The target was a molybdopterin synthase sulfur carrier subunit from an unclassified Phenylobacterium, and the binder was an antibody Fv.

Target sequence: MTTTACAPPRPAGLPSAALHVLFFGKVADQFGRSLHLVIPPQGCPLSAVKSALADLVDGGAQALSASGVRAAVAQELVLDDTAWVRPGQEVAFFSAFSGG

Starting binder: VH: EVQLQQSGPELVQPGASVKISCKTSGYAIDEHATHWVKQSHGKSLEWIGGILDRIKLISYKQSFKDKATLTVDKSSSTAYMELNSLTSEDSAVYYCATESLAYWGQGTLVTVSA VL: DILLTQSPAILSVSPGERVSFSCRASQSVKDELHWFQQRINGSPRLLIEYATTLESGIPSRFSGSGSGTDFTLTINSVESEDIADYYCQQSYQVPYTFGSGTKLEIK

Structure prediction before any mutation:
Amino acid sequence: MTTTACAPPRPAGLPSAALHVLFFGKVADQFGRSLHLVIPPQGCPLSAVKSALADLVDGGAQALSASGVRAAVAQELVLDDTAWVRPGQEVAFFSAFSGG
Amino acid sequence: EVQLQQSGPELVQPGASVKISCKTSGYAIDEHATHWVKQSHGKSLEWIGGILDRIKLISYKQSFKDKATLTVDKSSSTAYMELNSLTSEDSAVYYCATESLAYWGQGTLVTVSA
Amino acid sequence: DILLTQSPAILSVSPGERVSFSCRASQSVKDELHWFQQRINGSPRLLIEYATTLESGIPSRFSGSGSGTDFTLTINSVESEDIADYYCQQSYQVPYTFGSGTKLEIK
């Protein structure tokens, strides 16, 4: 699996290889407060997570790329989208300064 | 409405510790970052650090990593900053603020006796 | 750390005049530059976020411009209530930093 390794949860329930994704501030207006993604057991890069999220809602890509939006993986700020994400971790998207 | 209310002024001796509280209302404290800022007399504002408690993300300016400890108590909707090993250089007004820095507490004056 | 240099340190103007505050960053902060007012004995008050966006409740005589390294806060027609210190602050990179401030005096 290369570019489509991450996927939204299946309607029937939470898969065993799920990633918990949290949204704070203005990003949450687009995505709600949280969701789960199905990811490969070996993990995937954050860029794949962001691509999967962008496909879920209108304006998702714009919300995730907006100025000031930051990500954390497993309680650590990430420097870029190559950060590796594994099942059982939390990924958070938040903004230090979001407009009203 | 969003409000941040800080604990009152502190007069302390060198070497002591102080714990400043920042009681919040109008939002879920663990769902939003809380920032702490120092302002020494006659000087500019200095960011100390921030805490987003829901994901246990705590970030400090390097010079404060061994000086300050940030925590949140969700049940009382209160953020805390503890400053240890106080010296006269720590005498300042300390503010808490929301993640957007749009709302600030009233400030807490800490005076370390010479 | 990103250094924010504010100039001048003091601006002294007459009521009704247009005044501009300069903030220069030691490296690009893109649009993640914010402006604050602090009146004597008061807490900082957010005026402008993301270089140009006026915060809710701030009078329209305040505006911000710039991007990258050069930023300007402008008061269109200064009023006596605008007597305060003004700070820029960047959120592009941790640690977040503030400028040294510009004091506005009214003649």

The site spanned strands bearing Phe24, Arg70, Ala92 and Phe94, plus loop residues including Arg33, Ser67 and Ala96 to Gly99. Below, H: and L: mark the binder's heavy and light chains, target residues have no prefix, and numbering runs sequentially along each chain. All structures and binding changes were computed, not observed.

## Design 1: L:Val94

Mutating L:valine 94 to isoleucine left predicted binding essentially unchanged. Both side chains only grazed Leu77 from CDR-L3, so the extra carbon apparently found little to do. The starting binder remained the baseline.

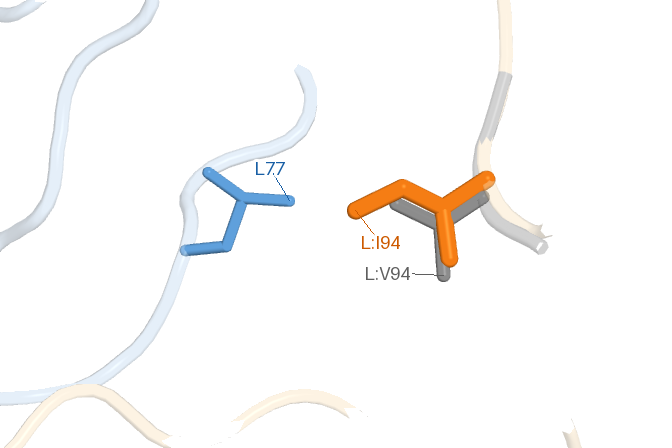
L:valine 94 to isoleucine near Leu77, with the old side chain gray, the new one orange and the target blue. Dashes in these pictures mark polar contacts in a single prediction; the text goes by what most predictions agree on, which may be fewer bonds.

## Design 2: L:His34 and L:Ser91

Combining L:histidine 34 to tyrosine with L:serine 91 to glycine lowered predicted affinity. Both original residues had lain against Phe97, and L:Ser91 also made a backbone hydrogen bond to Arg70. The mutant could not be placed reliably, leaving the cause unclear, and neither mutation was kept.

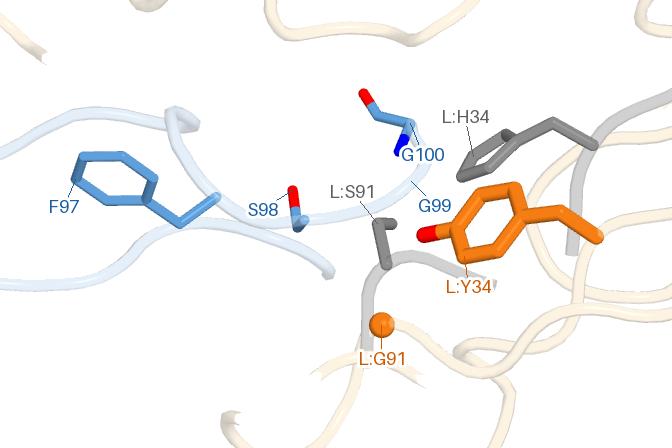
L:histidine 34 to tyrosine and L:serine 91 to glycine, with target residues Phe97 to Gly100.

## Design 3: H:Ala33

Changing H:alanine 33 to isoleucine improved predicted binding. The alanine in CDR-H1 had made no consistent contact, whereas isoleucine reached Phe94, probably burying more of that hydrophobic ring. This became the baseline.

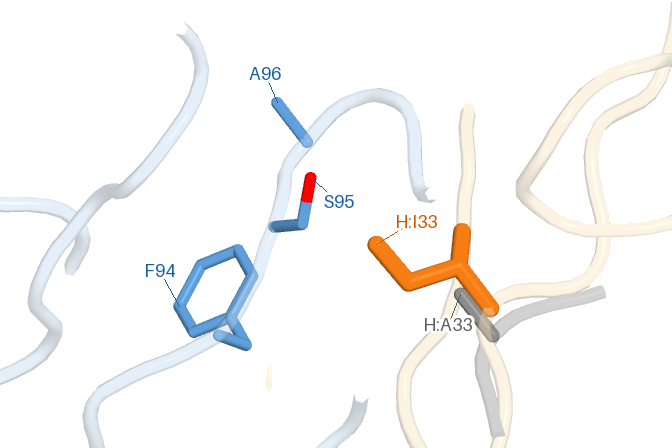
H:alanine 33 to isoleucine beside Phe94, Ser95 and Ala96.

## Design 4: H:Leu52 and H:Leu101

With H:leucine 52 to lysine and H:leucine 101 to tyrosine, predicted binding was sharply reduced. H:Leu52 had covered Phe24 and Phe94, and H:Leu101 had met Phe97. Burying a charge or hydroxyl there could be costly, but no dependable pose emerged, and neither mutation could be singled out. Both were dropped.

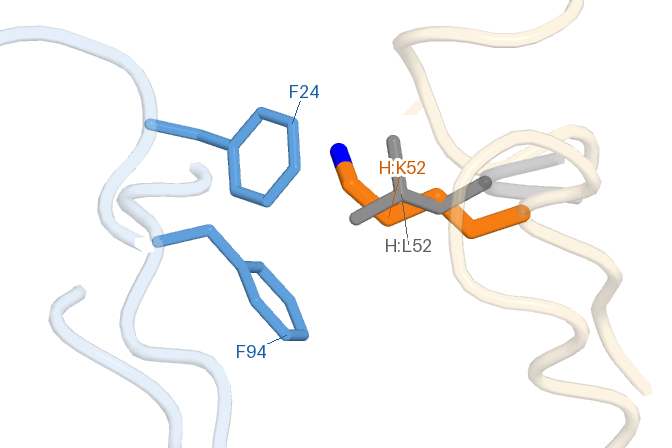
H:leucine 52 to lysine with Phe24 and Phe94.

## Design 5: H:Leu52

Predicted affinity was higher with H:leucine 52 to phenylalanine. This CDR-H2 position still touched Phe24 and Phe94, and a broad ring plausibly fitted the aromatic pair better. H:Ile55 gained contact with Phe94, while H:Glu31 lost contact with Phe24. The phenylalanine joined H:Ile33 in the baseline.

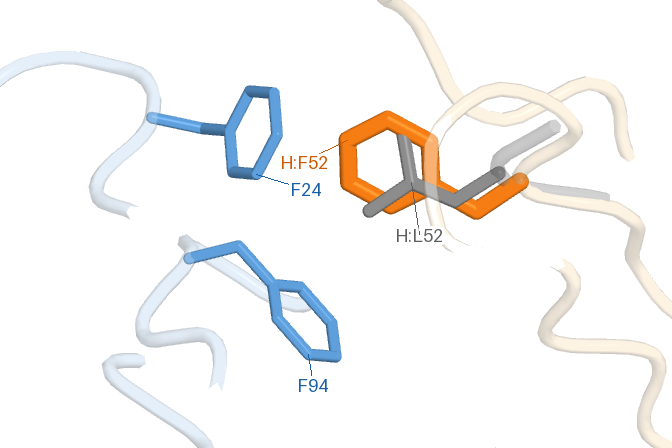
H:leucine 52 to phenylalanine beside Phe24 and Phe94.

## Design 6: H:Ser100 and L:Tyr96

Pairing H:serine 100 to glycine with L:tyrosine 96 to phenylalanine improved predicted binding. In CDR-H3, serine had rested against Phe97, while glycine merely skirted Ala96 to Ser98. In CDR-L3, tyrosine had grazed Ala96 and Phe97, while phenylalanine settled against Ala96. Removing two hydroxyls may have suited this nonpolar stretch, though their contributions were not separated. Both entered the baseline.

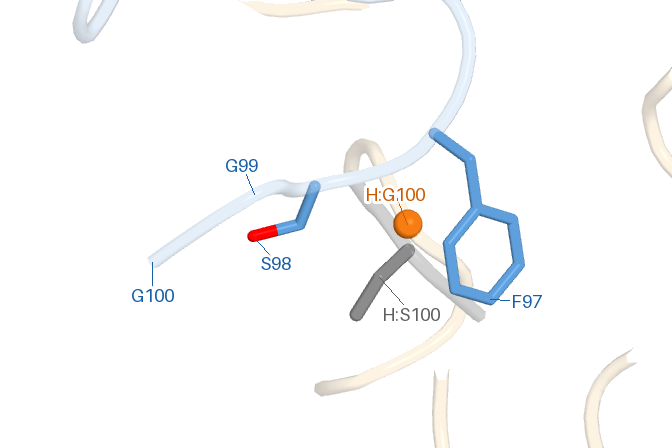
H:serine 100 to glycine with target residues Phe97 to Gly100.

## Design 7: L:Glu32 and L:Tyr92

The design carrying L:glutamate 32 to tryptophan and L:tyrosine 92 to tryptophan ranked far lower. L:Trp32 leaned on Gly68 and Arg70 but could not replace the salt bridge to Arg70. L:Trp92 lost the backbone hydrogen bond to that arginine and only brushed Leu79.

The pose also moved: Phe97 left H:Leu101 and L:His34 for H:Val2, H:Tyr27 and H:His32, and H:Leu57 lost Phe94. The polar links to Arg70 may have helped orient the binder. The baseline stood.

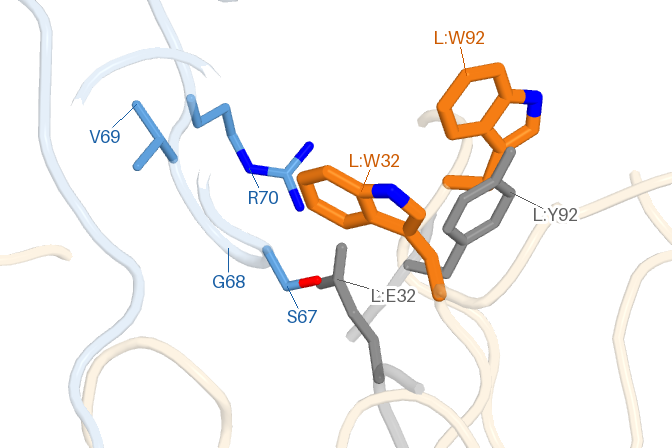
L:glutamate 32 and L:tyrosine 92, each to tryptophan, with Ser67 to Arg70.

## Design 8: L:Tyr50 and L:Tyr92

Predicted binding was reduced by L:tyrosine 50 to valine together with L:tyrosine 92 to proline. In CDR-L2, valine still touched Phe97 but lost the tyrosine's hydrogen bond to its backbone and the contacts with Ser67 and Gly68. Proline gave up the backbone hydrogen bond to Arg70. Either loss could have outweighed a new contact between L:Glu49 and Phe97, and both tyrosines stayed.

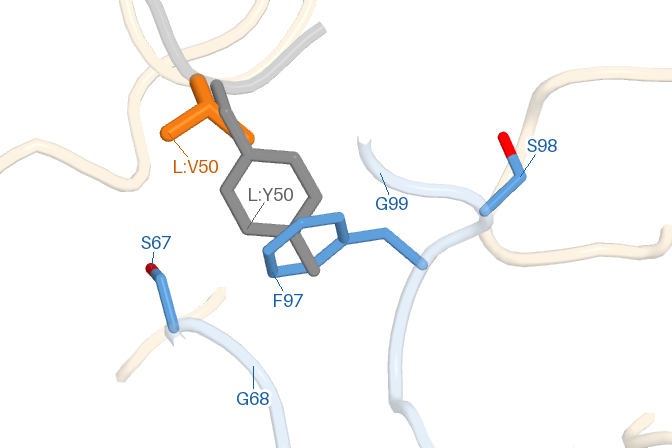
L:tyrosine 50 to valine with Ser67, Gly68 and Phe97 to Gly99.

## Design 9: H:Ile33 and H:Phe52

Mutating H:isoleucine 33 to glutamate and H:phenylalanine 52 to leucine gave lower predicted affinity. Glutamate hardly reached Phe94, a poor partner for a carboxylate. Leucine retained both aromatic contacts, but H:Ile55 lost Phe94 and L:Tyr50 lost Gly68. Thinner hydrophobic coverage was a likely cause, and the pair was discarded.

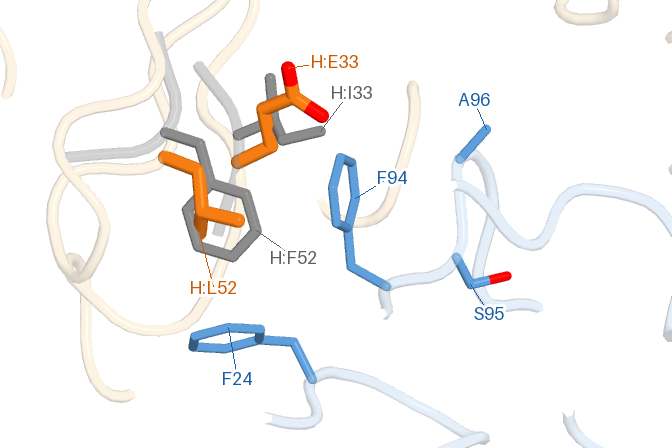
H:isoleucine 33 to glutamate and H:phenylalanine 52 to leucine, with Phe24 and Phe94 to Ala96.

## Design 10: H:Leu101

Replacing H:leucine 101 with phenylalanine reduced predicted binding. Both residues lay against Phe97, so the contacts did not explain the drop. The rigid ring may have fitted less comfortably, and leucine was retained.

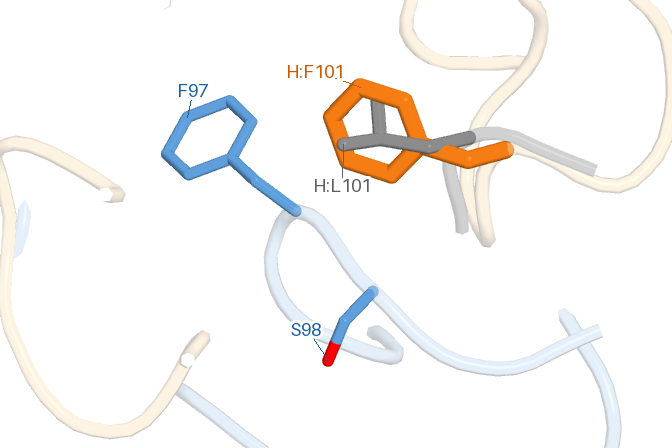
H:leucine 101 to phenylalanine beside Phe97 and Ser98.

## Design 11: H:Phe52 and H:Glu99

Together, H:phenylalanine 52 to leucine and H:glutamate 99 to methionine ranked lower. Leucine still met Phe24 and Phe94, but H:Ile55 again lost Phe94. Position 99 stayed peripheral, with glutamate skimming Ser98 and methionine skimming Ser98 and Gly99. Neither mutation was adopted.

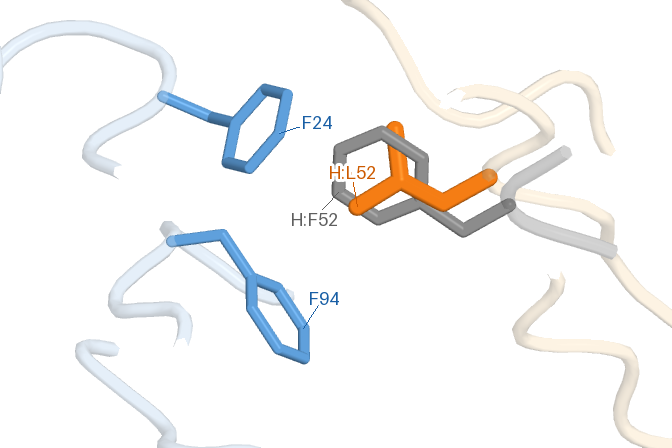
H:phenylalanine 52 to leucine beside Phe24 and Phe94.

## Design 12: H:Glu99

On its own, H:glutamate 99 to methionine left predicted binding about level, and the baseline kept glutamate. Methionine again made only glancing contact with Ser98 and Gly99. This pointed to the loss of H:Phe52 as the cause of the previous design's drop.

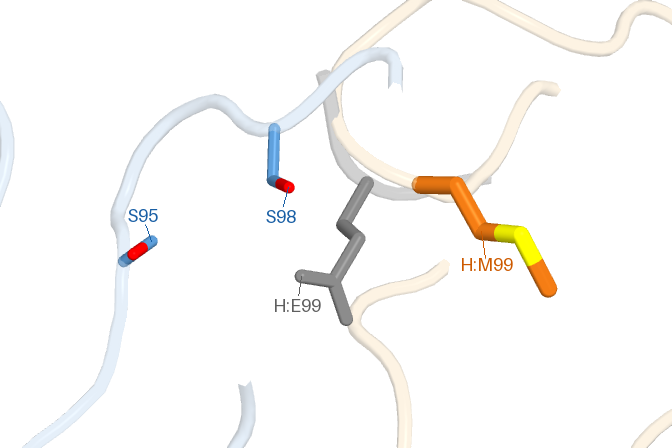
H:glutamate 99 to methionine near Ser95 and Ser98.

## Design 13: L:His34

Predicted affinity was much lower with L:histidine 34 to leucine. Histidine had pressed against Phe97 from CDR-L1, but leucine made no lasting target contact. Although H:Ile33 gained Ala96, L:Tyr50 lost Gly68 and Phe97, including its hydrogen bond. The flat histidine ring probably helped seat Phe97 for its neighbors, and it was kept.

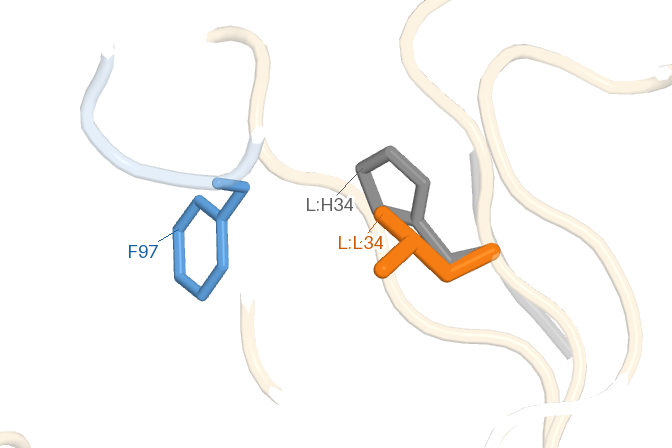
L:histidine 34 to leucine with Phe97.

## Design 14: H:Gly100

Changing H:glycine 100 to tyrosine reduced predicted binding. Light contact moved from the target's Ala96 to Ser98 stretch toward Ser98 to Gly100, and H:Ile33 picked up Ala96. The ring found no firm partner and may have crowded the loop, so glycine stayed.

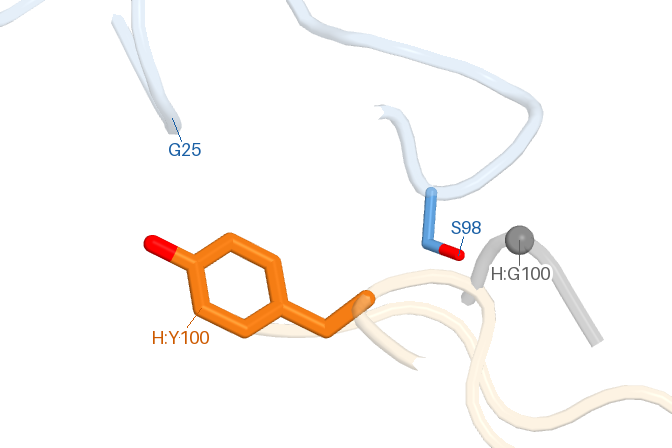
H:glycine 100 to tyrosine near Gly25 and Ser98, with the old binder overlaid on the new pose.

## Design 15: L:Ser91

With L:serine 91 to tryptophan, the design ranked far lower and was set aside. Tryptophan preserved the Arg70 backbone hydrogen bond and the Phe97 contact, while touching Ala96 and hydrogen bonding to its backbone. L:Glu49 also reached Phe97. These gains did not explain the result, though the bulky indole may have strained a tight space.

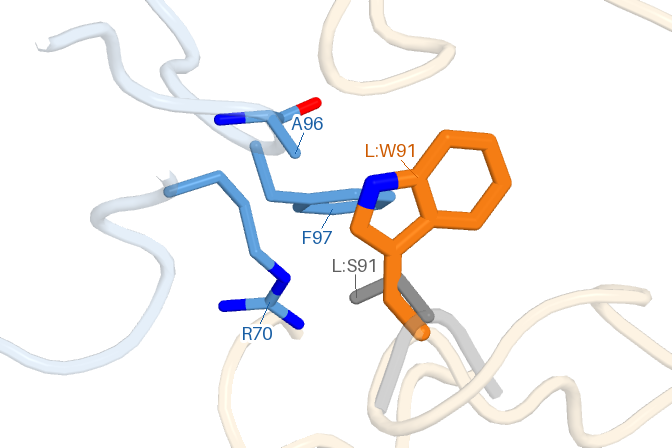
L:serine 91 to tryptophan with Arg70, Ala96 and Phe97.

## What the predictions favored

Design 6 was the best overall, carrying H:Ile33, H:Phe52, H:Gly100 and L:Phe96. It ranked far higher than the starting binder, with moderate confidence in its modelled interface.

Final binder: VH: EVQLQQSGPELVQPGASVKISCKTSGYAIDEHITHWVKQSHGKSLEWIGGIFDRIKLISYKQSFKDKATLTVDKSSSTAYMELNSLTSEDSAVYYCATEGLAYWGQGTLVTVSA VL: DILLTQSPAILSVSPGERVSFSCRASQSVKDELHWFQQRINGSPRLLIEYATTLESGIPSRFSGSGSGTDFTLTINSVESEDIADYYCQQSYQVPFTFGSGTKLEIK

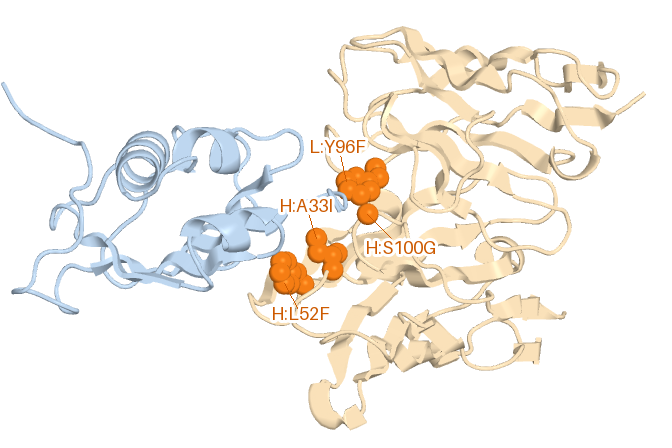
The final complex, with the target pale blue, the binder pale orange and the mutated side chains as orange spheres.

On the target's strands, the predictions favored hydrophobic cover: isoleucine at H:33 against Phe94, and phenylalanine at H:52 against Phe24 and Phe94, supported by H:Ile55 and H:Leu57.

Around Phe97, fit appeared to matter more than bulk. The preferred surroundings were L:His34, L:Tyr50, a small L:Ser91 and an aliphatic H:Leu101, with H:Gly100 and L:Phe96 favored as a pair. The best design also retained salt bridges from L:Glu32 to Arg70 and H:Glu31 to Arg33, plus backbone hydrogen bonds from L:Ser91 and L:Tyr92 to Arg70.

The mutations tried at L:94 and H:99 mattered little. The predictions argued against leucine at L:34 and large rings at L:91, H:100 or H:101. On evidence from paired mutations only, they also disfavored charges facing Phe24 and Phe94 and giving up the polar links to Arg70.